# Shaping a nanobody interface on a bacterial tRNA-specific adenosine deaminase

The starting design is a 126-residue nanobody that rests its CDR2 and CDR3 loops against a bacterial tRNA-specific adenosine deaminase. All structures and binding effects described here are model predictions, not experimental findings.

Starting nanobody: QVQLVESGGGPVEAGGSLRLSCAASGRTSDIASMAWFRQAPGKEREFLSVLILRLGGTSIADSVKGRFTMSRDPAKITVYLQMNGLKPEDTAVYYCAARYDFNLSNIRSEEKYDDWGQGTQVTVSS

Target: MIFSEEKINNYMDLALDEAKKAGERKEVPIGCIIVDNQTGEVISVGSNEREETQNAIKHAEIIAIEAACAKVGSWRLEHTSLFVTLEPCPMCAGAIINSRIEEVIFGASDPKAGSVGSINNLLAETRYNHQPEVLSGIKEQEAGDLLRNFFREIRRKK

Folding the sequences together gives this model.
């Protein structure tokens, strides 16, 4: 791991802030940030936009990766860390591999779609060209509560 | 300084499961991280997993991802290694270790861990 415990905790708080913004827009509250490993600067943010855009691939990670690539002017994110509030799905795990992201930190596990330790683990597959370092369970309770509260509120408004 | 006691090892058939436990006693409030390592006969000690106690986060070695899971007892300083889908190559002595440094650099390196358990033998037969 590149960052201290304090910095990891603070970066996950920033990802949680993006997740809360998505919830306010009636999106599933998932947030993501990408950090430059050399400077510690946040180079991009993303939050879920599937309902707003009616686009199945507008996950927090995809939005953050696209923005990071645009900012650095390259498809390569080799010296970055991705912080996301929910375990990446298969699509986002593939995007992480393709962009060469060095480290992945996530909050809550996703037993239904998670591909970084739940259903499978695409980031541990050595036959791919790239395997990021992974740290799971950071702010897990907060990330999980945010999701549980969001779906509880949707059910109440039927 | 703490005392670490592993338990839960033993013989198991290939494909089976075991749950290892490591109980910490002594000055446990100073522990930053707890980790599992293993050493097969004639091989170097291998990192398996680490749990960062204050944050609750875990990291797991690629060789055992998807099969092994690390967790803790929320009420005490006891960590677990759940091992599923065991293979003969998992046969080893499994060690619990404690680290006091809150800097996460080289968290996989055995020299960063100050206190070690005696180990528990896991033997996986075909």
């Amino acid at each position: 791991m590149i960052f201290s415990e304090e910095k990891i905790n603070n970066y996950m708080d920033l990802a949680l802030d993006e997740a809360k913004k998505a919830g306010e827009r009636k999106e599933v509250p998932i947030g993501c940030i990408i950090v430059d490993n050399q400077t510690g600067e946040v180079i991009s943010v993303g939050s879920n936009e599937r309902e707003e855009t009616q686009n199945a691939i507008k996950h927090a990670e995809i939005i953050a990766i696209e923005a990071a690539c645009a900012k650095v002017g390259s498809w390569r994110l080799e010296h970055t860390s991705l912080f996301v509030t929910l375990e990446p799905c298969p699509m986002c795990a593939g995007a992480i591999i393709n962009s060469r992201i060095e480290e992945v930190i996530f909050g809550a596990s996703d037993p239904k779609a998670g591909s970084v330790g739940s259903i499978n683990n695409l980031l541990a597959e050595t036959r791919y060209n790239h395997q990021p370092e992974v740290l799971s369970g950071i702010k897990e309770q907060e990330a999980g509560d945010l999701l549980r509260n969001f779906f509880r509120e949707i059910r109440r408004k039927k | 300084q703490v005392q670490l006691v592993e338990s839960g090892g033993g013989p198991v058939e290939a494909g089976g499961s075991l749950r290892l436990s490591c109980a910490a006693s002594g000055r446990t409030s100073d522990i930053a991280s707890m980790a599992w390592f293993r050493q097969a006969p004639g091989k170097e000690r291998e990192f398996l997993s680490v749990l960062i106690l204050r944050l609750g986060g875990t990291s797991i070695a690629d060789s055992v991802k998807g099969r092994f899971t690390m967790s803790r007892d929320p009420a005490k300083i006891t960590v677990y290694l759940q091992m599923n889908g065991l293979k003969p190559e998992d046969t080893a002595v499994y060690y619990c270790a404690a680290r006091y440094d809150f800097n996460l650099s080289n968290i996989r390196s055995e020299e960063k861990y100050d206190d070690w358990g005696q180990g528990t033998q896991v033997t996986v037969s075909s």

Numbering runs sequentially along each chain rather than following an antibody scheme. CDR2 lies along a target strand, where binder Thr58 hydrogen-bonds to target Ser136 and binder Ser59 to the backbone of target Val134. Binder Ile52 bridges Leu135 on that strand and Glu5 on the target's N-terminal helix, while binder Leu55 meets target Glu5, Asn9 and Ile138.

From CDR3, Phe102 and Leu104 also rest on target Glu5, and Arg108 forms a salt bridge with target Glu133. Framework residue Lys65 lies against target Asn121 and Ala124. Each round modifies the best design so far and is judged against it.

## CDR2 and the target strand

Round 1 makes the substitution Leu55Tyr, and the variant ranks lower. Leucine fits between target Glu5, Asn9 and Ile138, whereas the tyrosine variant cannot be placed with confidence. A long, rigid ring may suit this space less well than a compact aliphatic group.

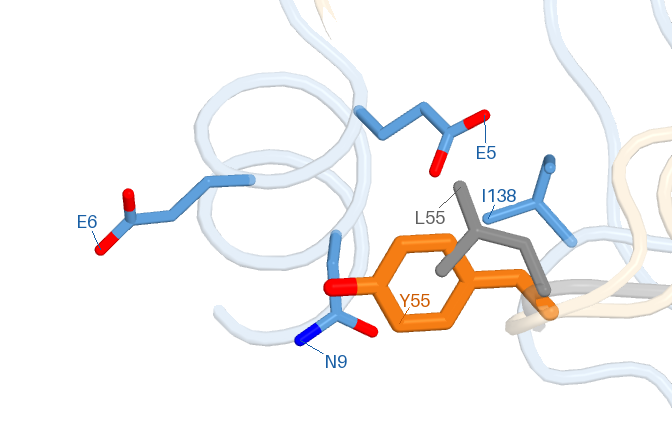
Leu55Tyr near target Glu5, Glu6, Asn9 and Ile138, with the old side chain gray, the new one orange and target residues blue. In every panel, a dashed line is a polar contact in that particular model; a bond that most other predictions lack is treated as absent in the text.

In round 2, Thr58Trp increases predicted affinity and is carried forward. The backbone-to-backbone hydrogen bond with target Ser136 survives, and threonine's additional hydrogen bond gives way to packing on the same serine. Elsewhere, binder Lys65 leaves target Ala124, and binder Arg108 loses its salt bridge. The broad indole surface seems to be worth more than the contacts given up.

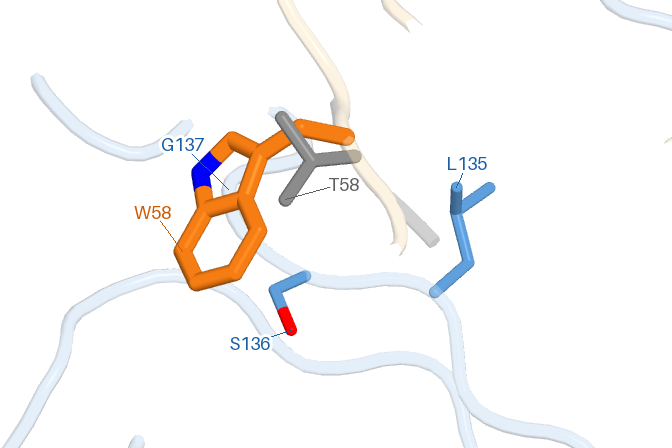
Thr58Trp beside target Leu135, Ser136 and Gly137.

## Where both loops meet the helix and strand

Round 3 introduces Leu104Pro, with a strongly negative predicted effect. Leucine covers target Met1 and Glu5, but with proline no reliable binding mode emerges. Proline has less reach, lacks a backbone NH and restricts the chain, any of which could unsettle CDR3.

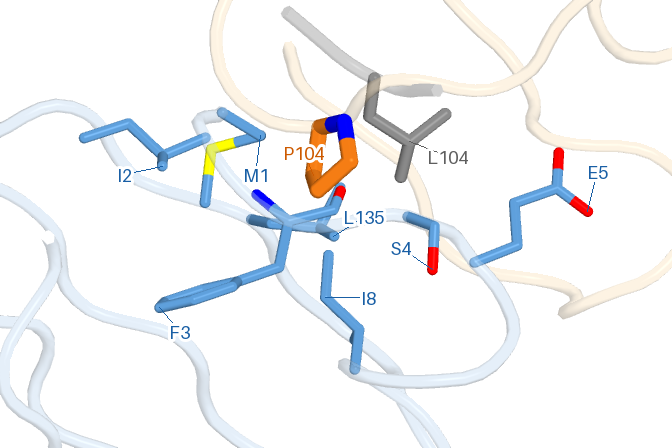
Leu104Pro, overlaid on the earlier pose, with target Met1 through Glu5, Ile8 and Leu135.

Round 4 pairs Leu55Phe with Gly57Phe and scores far below the best design so far. Leu55 normally nestles against target Glu5, Asn9 and Ile138, and Gly57 grazes target Leu135 through Ile138. The variant's placement is uncertain. The added rings may crowd CDR2, although their effects cannot be separated.

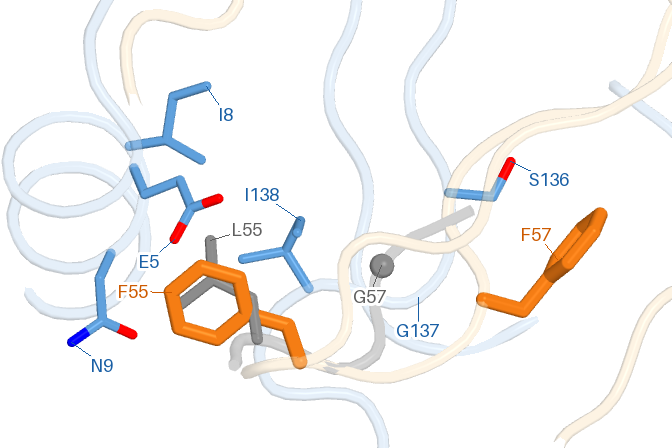
Leu55Phe and Gly57Phe, overlaid on the earlier pose, with target Glu5, Ile8, Asn9 and Ser136 through Ile138.

Ser59Arg, in round 5, underperforms in silico. Arginine keeps serine's hydrogen bond to the backbone of target Val134, packs against target Met1 and Glu133, and forms a salt bridge with Glu133. Binder Arg108 regains its own bridge to that glutamate. These gains do not explain the result, though the cost of desolvating a charge may outweigh them.

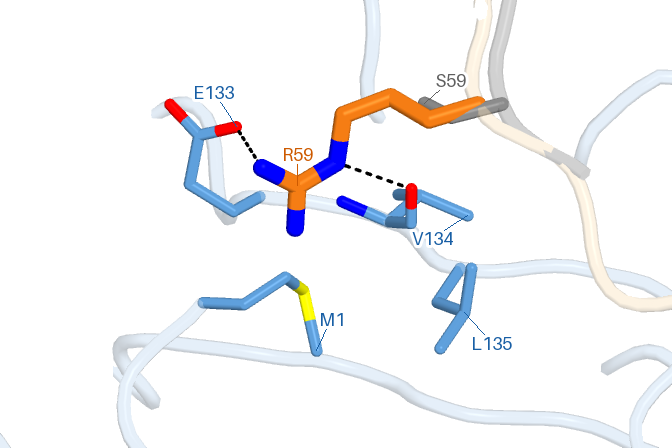
Ser59Arg with target Met1, Glu133, Val134 and Leu135.

Round 6 combines Phe102Tyr and Ile107Val, and predicted affinity decreases sharply. Beforehand, Phe102 rests on target Glu5 and shares a backbone hydrogen bond with it, while Ile107 only brushes target Met1 and Glu133. Afterward, the complex is poorly defined. Burying a new hydroxyl could be costly, but either substitution might be responsible.

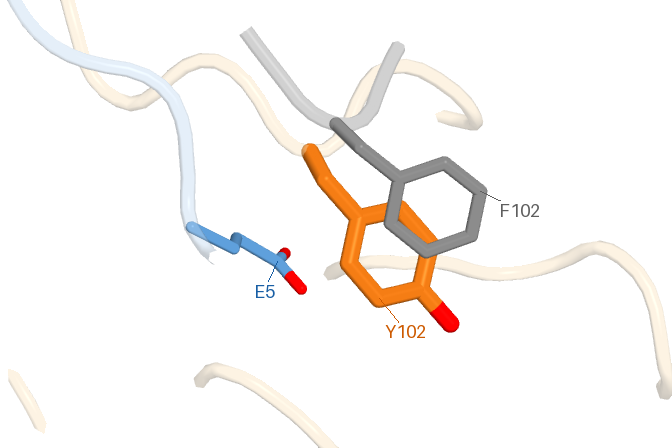
Phe102Tyr, overlaid on the earlier pose, next to target Glu5.

Round 7 tests Gly57Ala alone, and it ranks much lower. Glycine skims target Leu135 through Ile138, and adding just a methyl group leaves no dependable pose. The position may lack room for a side chain, or it may need backbone angles that only glycine adopts easily.

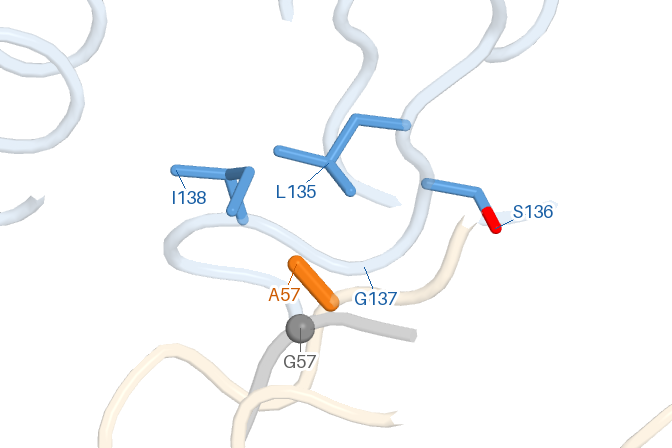
Gly57Ala alongside target Leu135, Ser136, Gly137 and Ile138.

With Leu55Asp in round 8, the predicted effect is strongly negative. Leucine's packing against target Glu5, Asn9 and Ile138 gives way to an uncertain placement. Aspartate offers less nonpolar surface to Ile138 and would bring a negative charge near Glu5, both plausible penalties.

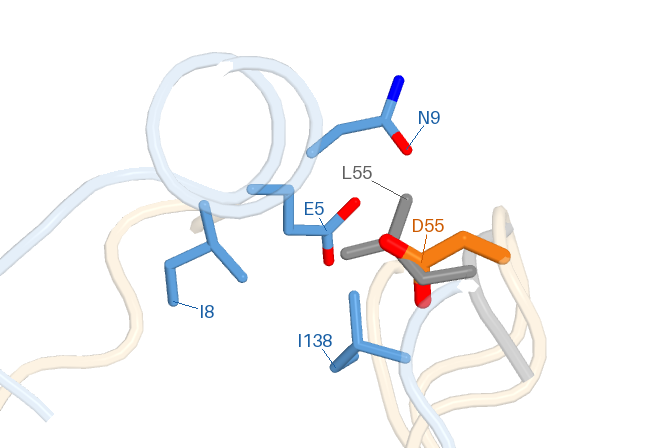
Leu55Asp, overlaid on the earlier pose, among target Glu5, Ile8, Asn9 and Ile138.

Round 9 joins Trp58Thr to Leu104Lys, and the pair underperforms by a wide margin in silico. It removes the indole from target Ser136 and puts a charge where leucine meets target Met1 and Glu5, leaving no trustworthy arrangement. Round 2 suggests that the reversion contributes, but lysine's share is not isolated.

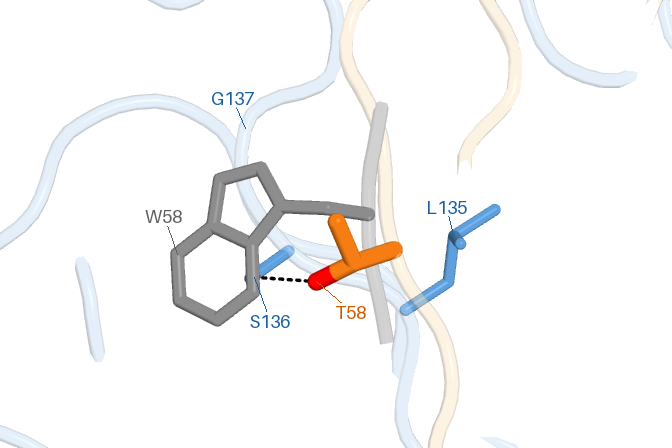
Trp58Thr beside target Leu135, Ser136 and Gly137.

In round 10, Asn106Trp scores below the best design so far. Asparagine makes only glancing contact with target Met1, and the tryptophan variant has no well-defined pose, so contacts offer little explanation. Extra aromatic bulk evidently does not help everywhere.

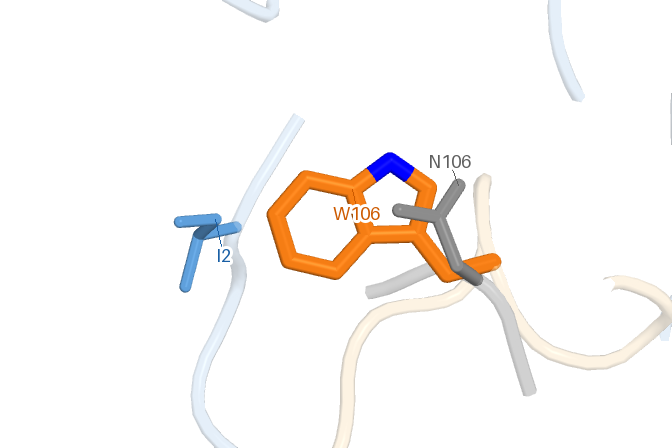
Asn106Trp near target Ile2.

Round 11 makes Trp58Ser, and predicted affinity decreases steeply. Tryptophan provides both packing and a backbone hydrogen bond at target Ser136, whereas the serine variant cannot be positioned reliably. Since serine could in principle make the same backbone bond, the loss probably reflects missing side-chain surface, consistent with tryptophan's advantage over threonine.

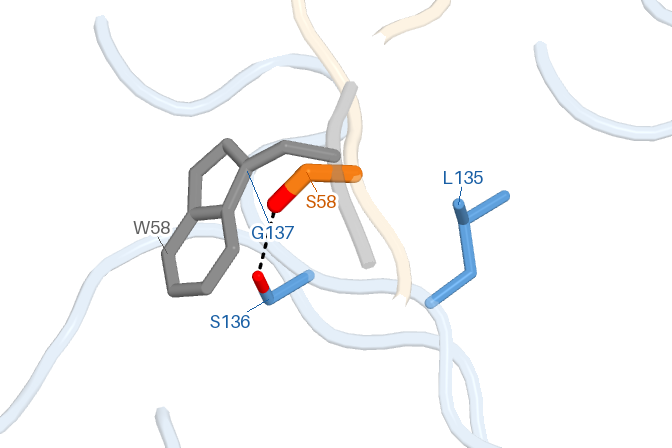
Trp58Ser with target Leu135, Ser136 and Gly137.

Leu55Glu and Phe102Tyr come together in round 12 and rank far lower. Both original residues lean on target Glu5, and the variant's contacts are uncertain. Repulsion between the glutamates is plausible, echoing Leu55Asp, but the tyrosine could also contribute. The best design so far still carries only Thr58Trp.

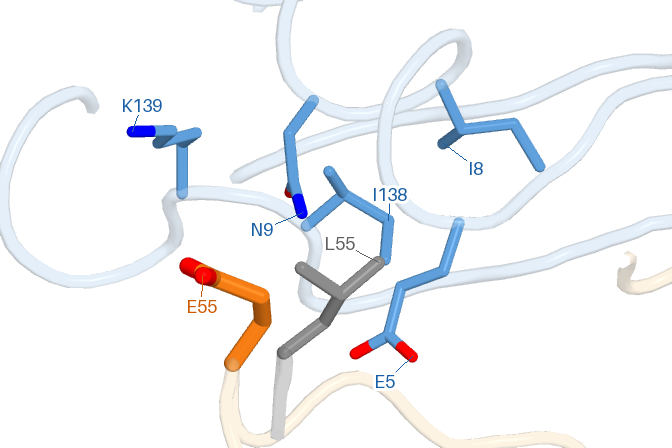
Leu55Glu among target Glu5, Ile8, Asn9, Ile138 and Lys139.

## The surface around target Leu135

Round 13 introduces Ser59Met, which outperforms the best design so far in silico and is kept. Serine's hydrogen bond to target Val134 is exchanged for packing against target Met1, Glu133 and Leu135, and binder Phe102 loses its backbone bond to target Glu5. Arginine is also long and flexible, so methionine's advantage probably lies in reaching this surface without carrying a charge.

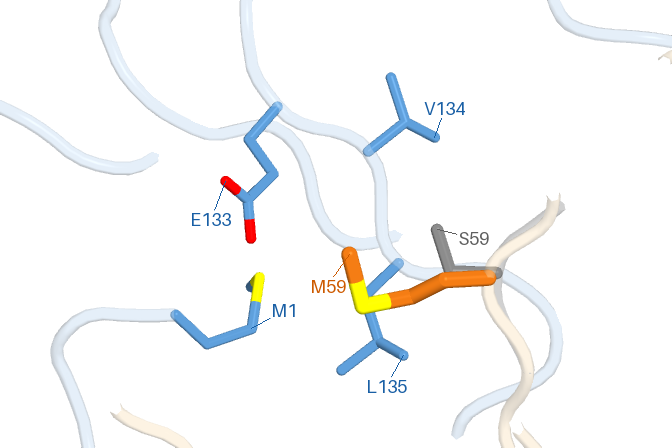
Ser59Met with target Met1, Glu133, Val134 and Leu135.

Round 14 combines Ile52Leu with Ile107Val, and the predicted effect is strongly positive, so both are retained. Where Ile52 touches target Glu5 and Leu135, Leu52 rests on Leu135 alone. Position 107 has no persistent target contact in either this design or its parent.

The neighbors shift more. Binder Met59 moves from target Met1 and Glu133 onto Val134, and binder Phe102 reaches target Ile8. Binder Asn103 gains a hydrogen bond to the backbone of target Ile2, while binder Leu104 gives up a backbone bond to target Met1. Small changes in shape appear to let both loops settle differently, but neither substitution can be credited alone. Ile107Val is also part of round 6, which shows how little a pair reveals about one member.

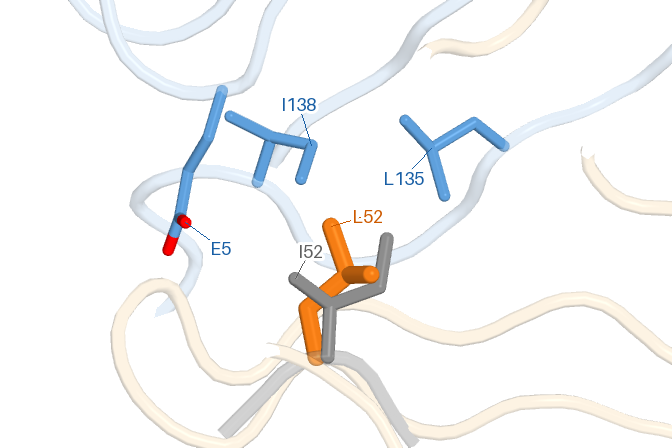
Ile52Leu near target Glu5, Leu135 and Ile138.

In round 15, Met59Ser scores far below the best design so far. Serine recovers its hydrogen bond to the backbone of target Val134 but forfeits methionine's packing on Val134 and Leu135. In CDR3, Asn103 loses its bond to target Ile2, and Leu104 trades its contact with target Ile2 and backbone bond with target Phe3 for packing on Met1. Methionine therefore seems to support the seating of the neighboring loop as well.

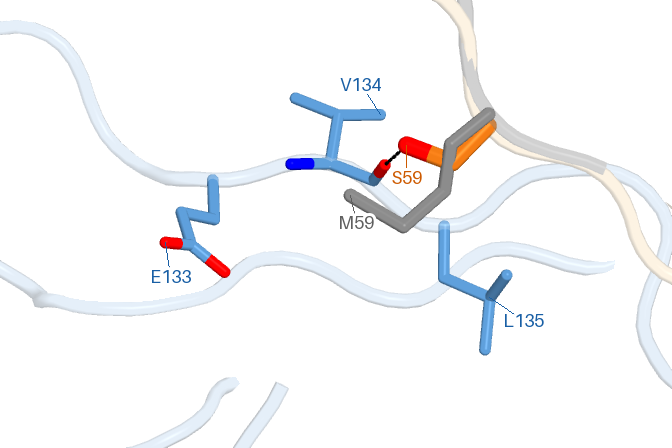
Met59Ser beside target Glu133, Val134 and Leu135.

Round 16 tries Gly57Ala in this newer background, and predicted affinity decreases greatly. Glycine still lies lightly against target Leu135 through Ile138, and alanine again yields no convincing pose. The repeated result suggests a local constraint that the other substitutions do not relieve.

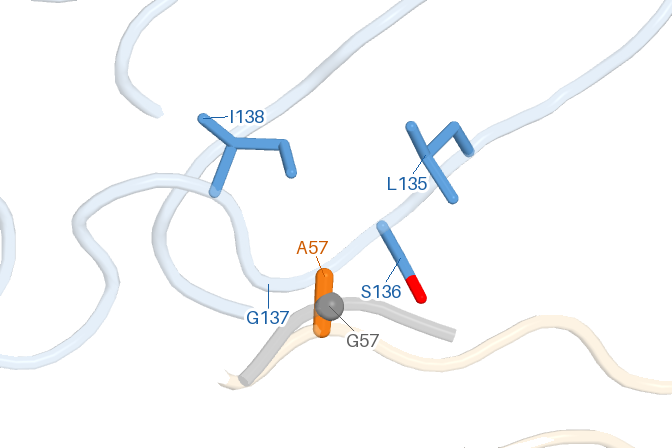
Gly57Ala with target Leu135 through Ile138.

## The whole interface

The best design overall comes from round 14. It carries Ile52Leu, Thr58Trp, Ser59Met and Ile107Val, and its predicted affinity is far above that of the start.

Final nanobody: QVQLVESGGGPVEAGGSLRLSCAASGRTSDIASMAWFRQAPGKEREFLSVLLLRLGGWMIADSVKGRFTMSRDPAKITVYLQMNGLKPEDTAVYYCAARYDFNLSNVRSEEKYDDWGQGTQVTVSS

Its complex is modelled with confidence. Binder Trp58 keeps its backbone bond to target Ser136 and spreads over Ser136, Gly137 and Glu140. Binder Leu104 pairs its backbone with target Phe3 and contacts target Ile2, Glu103 and Ile105, while binder Asn103 and Ser105 also engage Ile2. At the margins, binder Asp62 lies against target Ala124, and binder Arg108 forms a salt bridge with target Glu133.

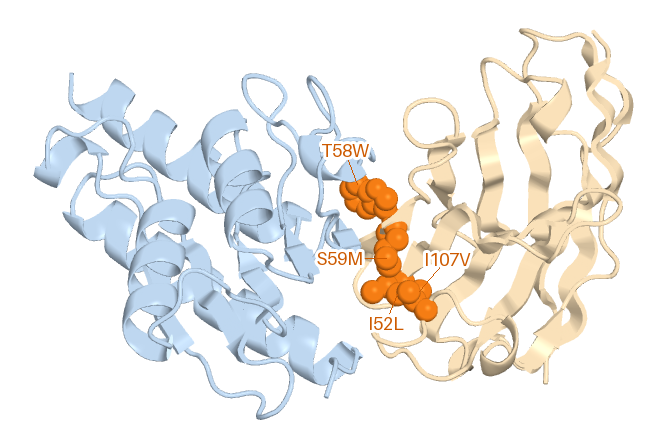
The final complex, with the target pale blue, the binder pale orange and side chains that differ from the start shown as orange spheres.

For this target, the predictions favor well-fitted nonpolar side chains supported by backbone hydrogen bonds. Along the target strand, they prefer a broad aromatic, tryptophan, at binder position 58 and a flexible, uncharged methionine at 59. Around the target's N-terminal helix and tail, they favor keeping leucine at binder positions 55 and 104 and phenylalanine at 102, though the evidence for 102 comes only from paired substitutions. Binder Leu52 and Val107 are favored as a pair, and position 57 is best left as glycine.

The predictions disfavor acidic or aromatic residues at binder position 55, small polar residues at 58, serine or arginine at 59, proline and possibly lysine at 104, and tryptophan at 106. On this surface, an extra side-chain hydrogen bond or salt bridge is predicted to be a poor exchange for close nonpolar packing around target Leu135 and Ser136.